Researcher: The target is a bacterial DUF4325 domain-containing protein.

Target sequence: MIIDEINIANDFSDTPGARYKKDGPFSGEEFLEKHLRPKFINGLKENGEILIVLDNVWGYPSSFVSGSFGKLSIEYSSETVLKHLKFKSIDSRTRLEKIIYEINNPTRK

Starting minibinder sequence: MNVDFSKLSDEELEKYAEITQAYDNEGSEESVREFEEAKKELAEKLPEFKTDEQLEWVAYLVAKAYFKYVKNR

The two are predicted to dock like this:
């Protein structure tokens, strides 16, 4: 059951940035700390799902994805993340596919 | 941390924005190769940015600037 939502464009930024806060604004690290991890943890506690809306952004740099969704997958495992995150992407199937790939194959760089 | 877009012509902005968008939307072997070359060129034009992560971030900012600047968004 969907218990919460993150609309990245509206709730965070329409221009996701680099991996780390030190590299610029709207980083994957910032997104993870402020939005993704807290809601994901609540999804674990409530046995619920968090809907992630990917639309209306200018792009998802690979470093952003790695620093947010990839990092979460390292922390909790691919299976757990995919059980508790659901994605909505009307604009691009490719962006969704890249995010799912990173969750399943997180970069440790 | 600021990217100085005045160091890029409108033609350069369009070129790098289109390459970045193709990389973001497609990820084909050719689009990856073009994107890597674009980052090298950006490093020459904006020498304050050196690392791969910085140059990737710069390329995406160029794409936003072009589409917002030219597309009035």
């Amino acid at each position: 059951m969907i218990i919460d939502e993150i609309n990245i464009a509206n709730d965070f930024s329409d221009t996701p940035g680099a991996r780390y806060k030190k590299d610029g604004p709207f980083s994957g690290e910032e997104f993870l700390e402020k939005h993704l991890r807290p809601k994901f943890i609540n999804g674990l506690k409530e046995n619920g799902e968090i809907l992630i809306v990917l639309d209306n952004v200018w792009g998802y740099p690979s470093s952003f994805v790695s620093g947010s969704f990839g990092k979460l997958s390292i922390e909790y495992s691919s299976e757990t993340v995919l059980k508790h995150l659901k994605f909505k992407s009307i604009d691009s199937r490719t962006r969704l596919e890249k995010i799912i790939y990173e969750i399943n194959n997180p970069t440790r760089k | 941390m600021n990217v100085d877009f005045s160091k890029l012509s409108d033609e350069e902005l369009e070129k790098y924005a289109e390459i970045t968008q193709a990389y973001d939307n497609e990820g084909s072997e050719e689009s990856v190769r073009e994107f890597e070359e674009a980052k090298k060129e950006l490093a020459e034009k904006l020498p304050e940015f050196k690392t791969d992560e910085q140059l990737e971030w710069v390329a995406y900012l160029v794409a936003k600037a072009y589409f917002k600047y030219v597309k009035n968004r």

Modeller: Every structure and every effect on binding here is a computed prediction, not a measurement.

Researcher: The first mutant is Glu34Leu, in the binder's helix 2, where the glutamate makes no lasting contact with the target. What happens?

Modeller: Predicted affinity is essentially unchanged, so the starting design remains the parent. Leucine doesn't engage the target either, which probably explains it. Elsewhere, binder Trp57 picks up a contact with target Pro25.

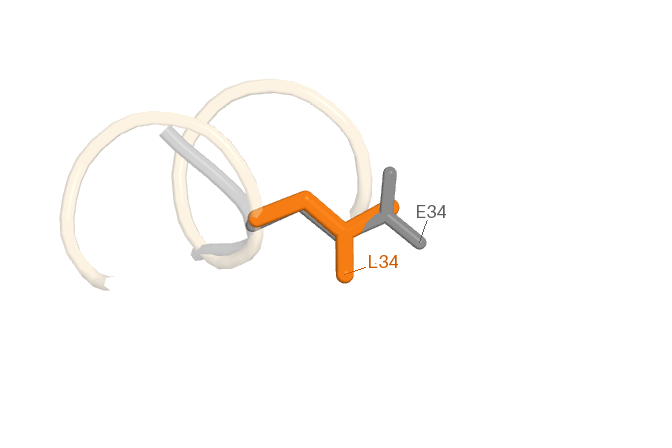
Glu34Leu, with the old side chain gray and the new one orange; target residues, blue in close-ups, are too distant to appear here. The close-ups each come from a single predicted structure, whose polar contacts are dashed; the text counts only contacts that most of the models share.

Researcher: What about Met1Tyr? That terminal methionine only grazes target Asp23.

Modeller: The swap is predicted to be tolerated, without real gain, and the parent stays. Tyrosine lies against target Asp23, Gly24 and Pro25, while binder Gln54 and Trp57 meet target Asp23 and Pro25, respectively. The added packing apparently contributes little.

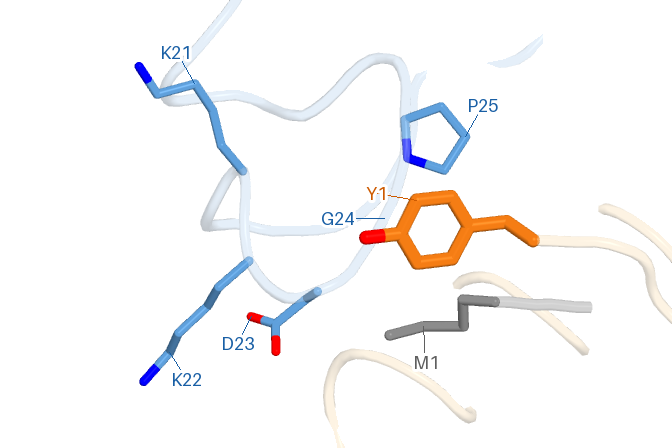
Met1Tyr beside the target stretch from Lys21 to Pro25.

Researcher: Lys68Leu changes a helix 3 residue that rests on target Trp58.

Modeller: It is computed to be neutral and isn't kept. Leucine also rests on Trp58, so a hydrocarbon chain may be all that contact needs. Binder Trp57 again reaches target Pro25.

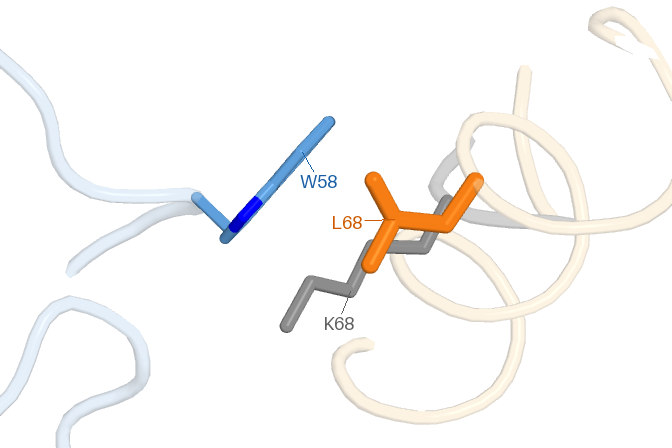
Lys68Leu next to target Trp58.

Researcher: And Glu56Asn? This helix 3 glutamate sits against target Pro61 and Ser62, and hydrogen-bonds to the backbone and side chains of Ser62 and Ser63.

Modeller: Predicted affinity falls, so Glu56 stays. The mutant can't be placed reliably on the target. Asparagine is shorter and uncharged, and probably can't reproduce the carboxylate's hydrogen bonds at the start of that target helix.

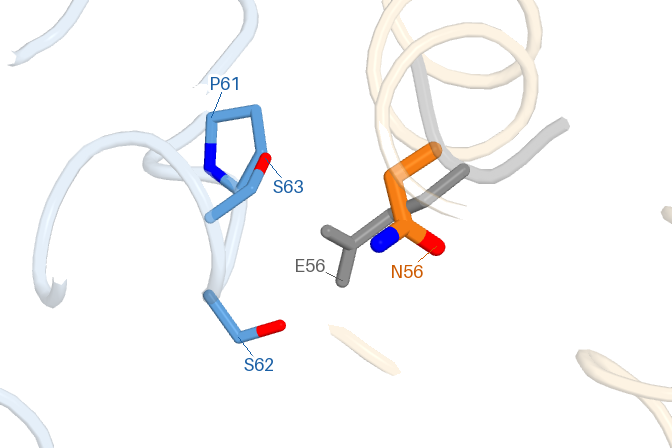
Glu56Asn with target Pro61, Ser62 and Ser63.

Researcher: Suppose Met1Lys comes with Glu56Tyr, replacing both the light touch on target Asp23 and the glutamate that holds the serines.

Modeller: The pair is computed to be unfavorable and is dropped. No dependable binding arrangement emerges. A bulky phenol seems a poor substitute for the carboxylate, though the two swaps aren't separated here.

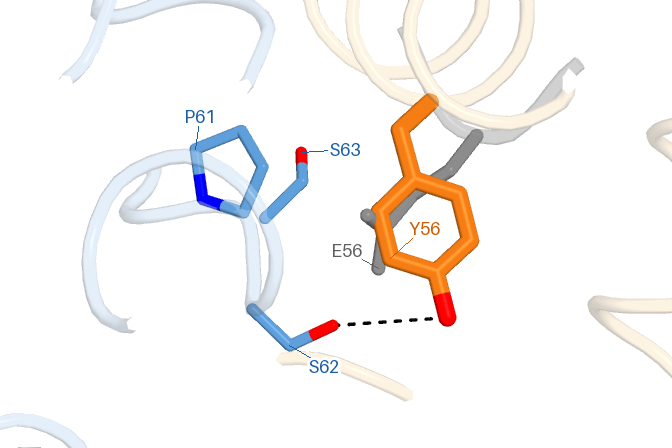
Glu56Tyr with target Pro61, Ser62 and Ser63.

Researcher: Arg73Glu reverses the charge of the binder's last residue, which has no stable target contact.

Modeller: Predicted affinity holds level, and the parent stands. The glutamate finds no partner either, so charge here seems unimportant. The contact between binder Trp57 and target Pro25 reappears.

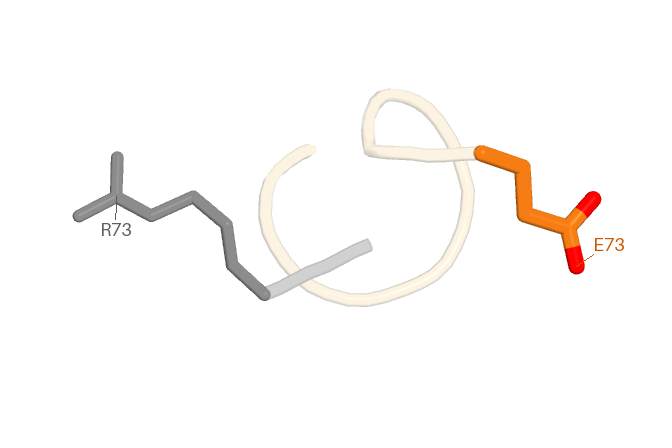
Arg73Glu, with the old binder laid onto the new pose and no target residue near enough to draw.

Researcher: How about Glu56His with Phe67Val? In the parent, Glu56 bonds to the target serines, and Phe67, further along helix 3, leans on target Trp58.

Modeller: This mutant is predicted to bind more weakly and is set aside. Its placement is too uncertain to read contacts from. Histidine probably fails to replace the glutamate's hydrogen bonds, but the smaller valine could contribute too.

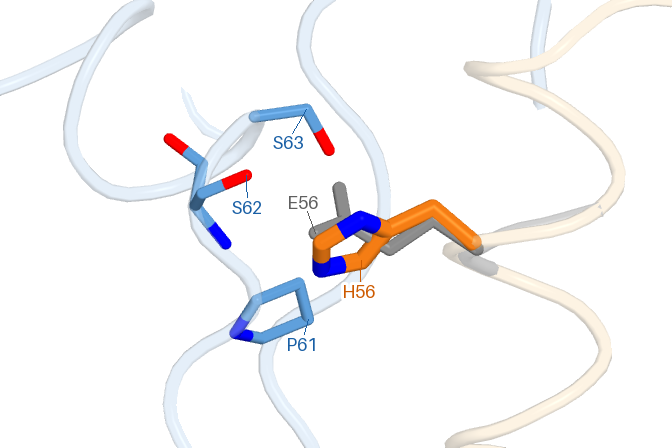
Glu56His, with the mutant laid onto the parent's pose beside target Pro61, Ser62 and Ser63.

Researcher: What does Arg73His do at that unengaged tail?

Modeller: It is predicted to bind about as well as the parent, which stays. Histidine makes no lasting contact. Binder Trp57 meets target Pro25 again; since unrelated neutral swaps share this, it probably reflects minor variation in the modelled pose.

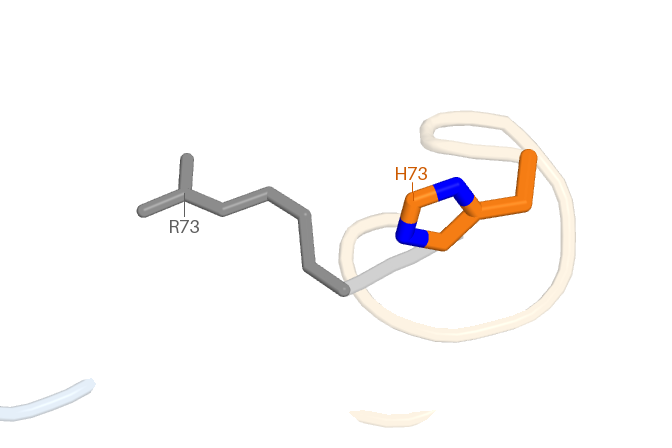
Arg73His, with the old binder laid onto the new pose and no target residue within drawing range.

Researcher: Gly27Trp is in the loop after the binder's helix 1, where glycine just brushes target Lys98.

Modeller: Predicted affinity rises sharply, and this becomes the parent. Tryptophan lies against Glu97, Lys98 and Tyr101 on a target helix. Its broad ring likely buries the aromatic and aliphatic surface that glycine leaves open. The gain comes even though binder Phe67 loses its packing against target Trp58.

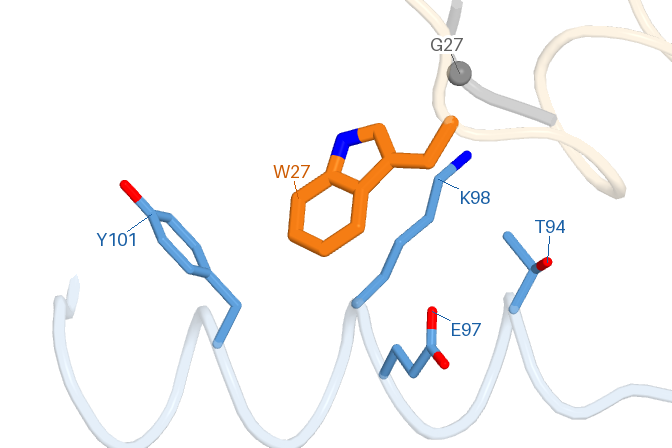
Gly27Trp with target Thr94, Glu97, Lys98 and Tyr101.

Researcher: Next, Glu26Val with Ala63Met. The loop glutamate skims target Thr94 and Lys98, while the helix 3 alanine has no consistent contact.

Modeller: Together they are computed to be favorable, and both pass into the parent. Val26 only grazes target Thr94, and Met63 lightly touches target Trp58 and Gly59. Such faint contacts don't explain the gain, and neither swap can be credited alone.

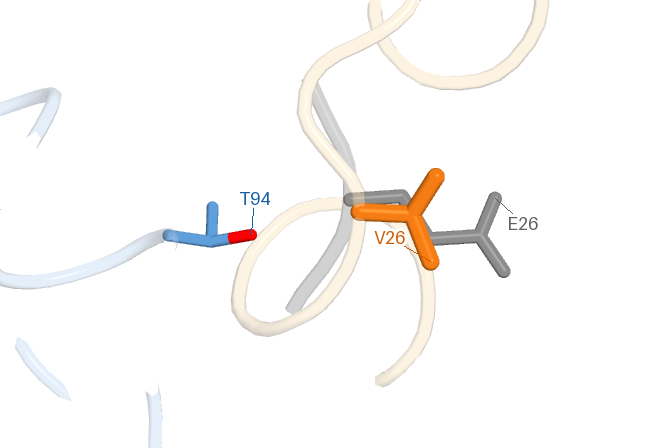
Glu26Val near target Thr94.

Researcher: Binder Phe67 now hardly reaches target Trp58. What does Phe67Met do?

Modeller: It is predicted to be damaging, so phenylalanine stays. Methionine does settle against Trp58, which leaves the loss unexplained by the contacts.

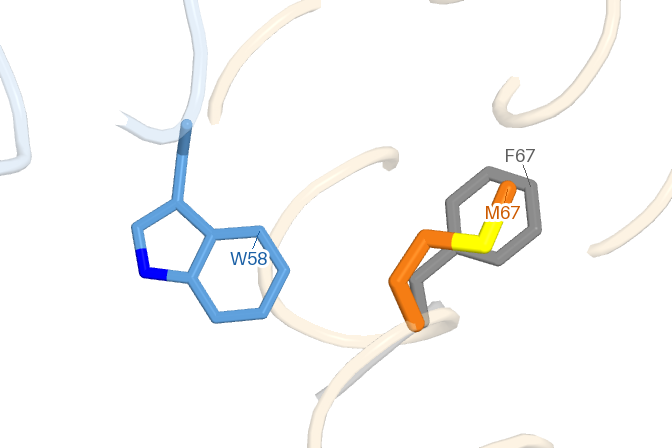
Phe67Met beside target Trp58.

Researcher: Consider Glu56Arg with Leu61Phe, both in helix 3. Glu56 still holds the target serines, and Leu61 just brushes target Thr15.

Modeller: Predicted affinity falls steeply, and neither swap is kept. The binder has no well-defined position on the target. Arginine puts a long, positive hydrogen-bond donor where an acceptor seems needed, consistent with the other Glu56 replacements, although the phenylalanine may add to the damage.

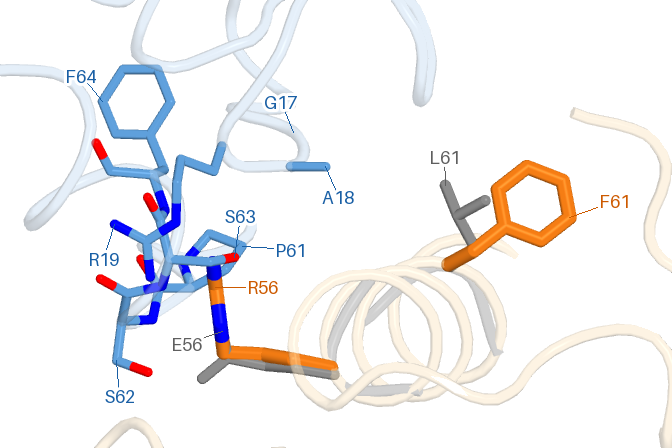
Glu56Arg and Leu61Phe, with the mutant laid onto the parent's pose near target Gly17 to Arg19 and Pro61 to Phe64.

Researcher: And Tyr60Val with Leu61Asn? Binder Tyr60 covers target Gly59, Tyr60 and Pro61 and hydrogen-bonds to that target tyrosine's backbone. Binder Leu61 has its slight contact with target Thr15.

Modeller: This mutant is predicted to bind far more weakly, so the parent is retained. No trustworthy complex emerges. Valine lacks both the ring and the hydroxyl, and asparagine might unsettle helix 3, so either or both could be responsible.

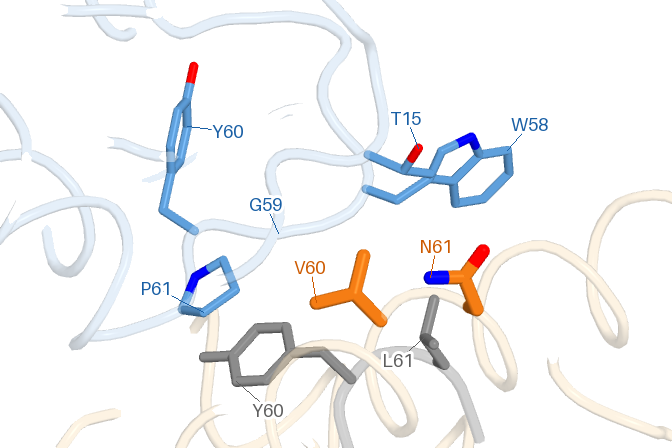
Tyr60Val and Leu61Asn with target Thr15 and Trp58 to Pro61.

Researcher: Asn25Glu alters a helix 1 residue whose backbone hydrogen-bonds to target Thr94.

Modeller: It is predicted to be tolerated, with no clear benefit, and isn't adopted. The bond survives, presumably because it doesn't depend on the side chain. Binder Glu53 loses its salt bridge to target Arg19, without an evident net cost.

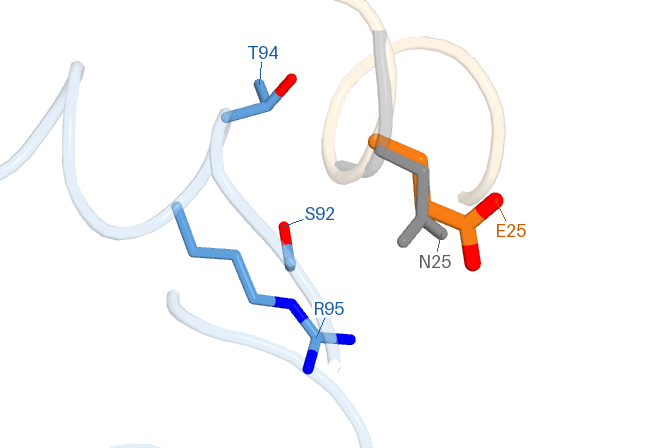
Asn25Glu with target Ser92, Thr94 and Arg95.

Researcher: What about Glu53Asp? This helix 3 glutamate contacts target Arg19 and Ser63, forms salt bridges with Arg19 and Lys109, and sits near the target's similarly charged Asp23.

Modeller: The swap is predicted to be advantageous and joins the parent. Aspartate keeps the salt bridges and the Arg19 packing, remains near Asp23, and no longer presses on Ser63. The shorter chain may fit the charge in more comfortably, though the contacts don't establish that.

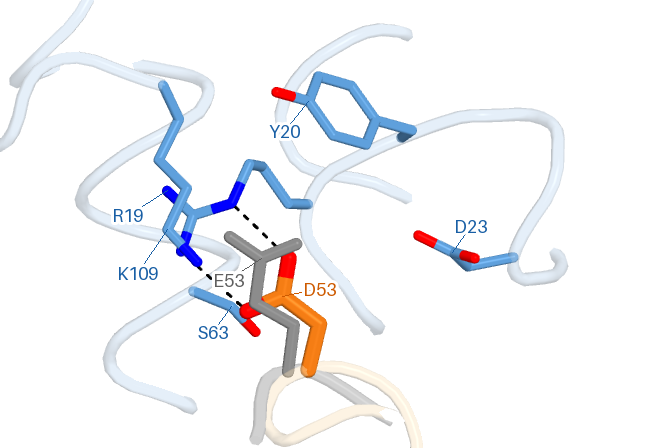
Glu53Asp among target Arg19, Tyr20, Asp23, Ser63 and Lys109.

Researcher: Take Tyr23Phe with Lys64Met. Binder Tyr23, in helix 1, bonds through its backbone to target Lys98. Binder Lys64, in helix 3, hydrogen-bonds to target Thr15 and lies against Thr15 and Trp58.

Modeller: The combination is computed to be unfavorable and is left out. Phe23 keeps the backbone bond. Met64 keeps target Trp58 but loses Thr15, while binder Phe67 regains its Trp58 packing. Losing lysine's amine is a plausible cause, but the missing tyrosine hydroxyl can't be excluded.

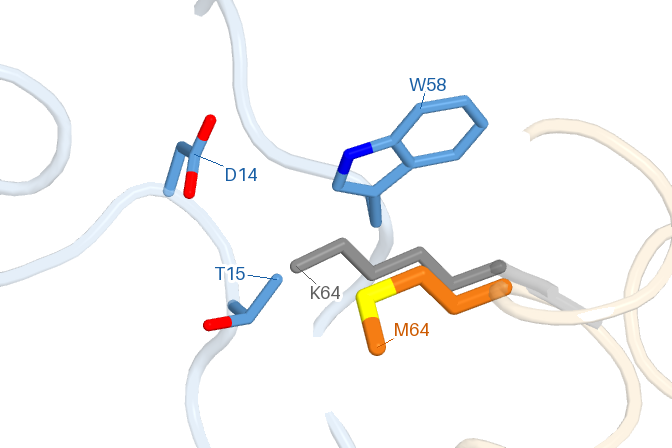
Lys64Met with target Asp14, Thr15 and Trp58.

Researcher: Which design comes out best overall?

Modeller: The one carrying Glu26Val, Gly27Trp, Glu53Asp and Ala63Met. It is predicted to bind far more tightly than the start, with a confidently modelled interface.

Final sequence: MNVDFSKLSDEELEKYAEITQAYDNVWSEESVREFEEAKKELAEKLPEFKTDDQLEWVAYLVMKAYFKYVKNR

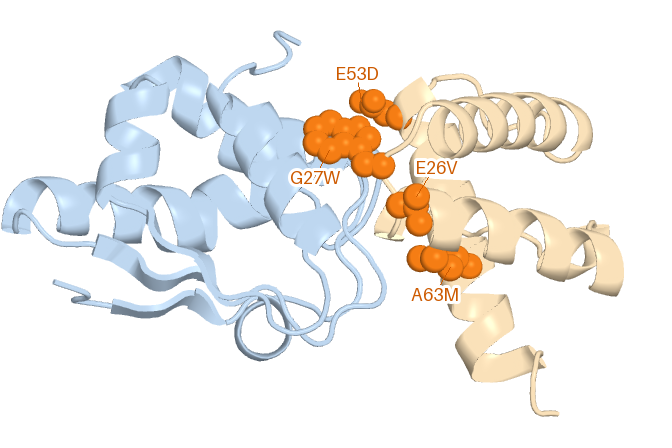
The final complex, with the target pale blue, the binder pale orange and side chains that differ from the start as orange spheres.

Researcher: So what does this target want from a binder?

Modeller: The predictions favor a large aromatic, tryptophan, at binder position 27, against target Glu97, Lys98 and Tyr101. On helix 3 they favor glutamate at 56 for target Ser62 and Ser63, and aspartate at 53 for target Arg19 and Lys109. On the evidence of paired swaps, they also favor tyrosine at 60 over the target's Gly59 to Pro61 loop, lysine at 64 for target Thr15, and Val26 together with Met63.

Binder Asp24 forms a salt bridge with target Arg95 and bonds to the target's Tyr60 backbone, and binder Trp57 covers target Gly17 and Ala18, but neither is varied. Binder positions 23 and 25 contribute backbone bonds.

The swaps at 1, 25, 34, 68 and 73 make little predicted difference on their own. The predictions argue against replacing Glu56, changing Tyr60 and Leu61 together to smaller residues, or putting methionine at 67, even though it adds packing.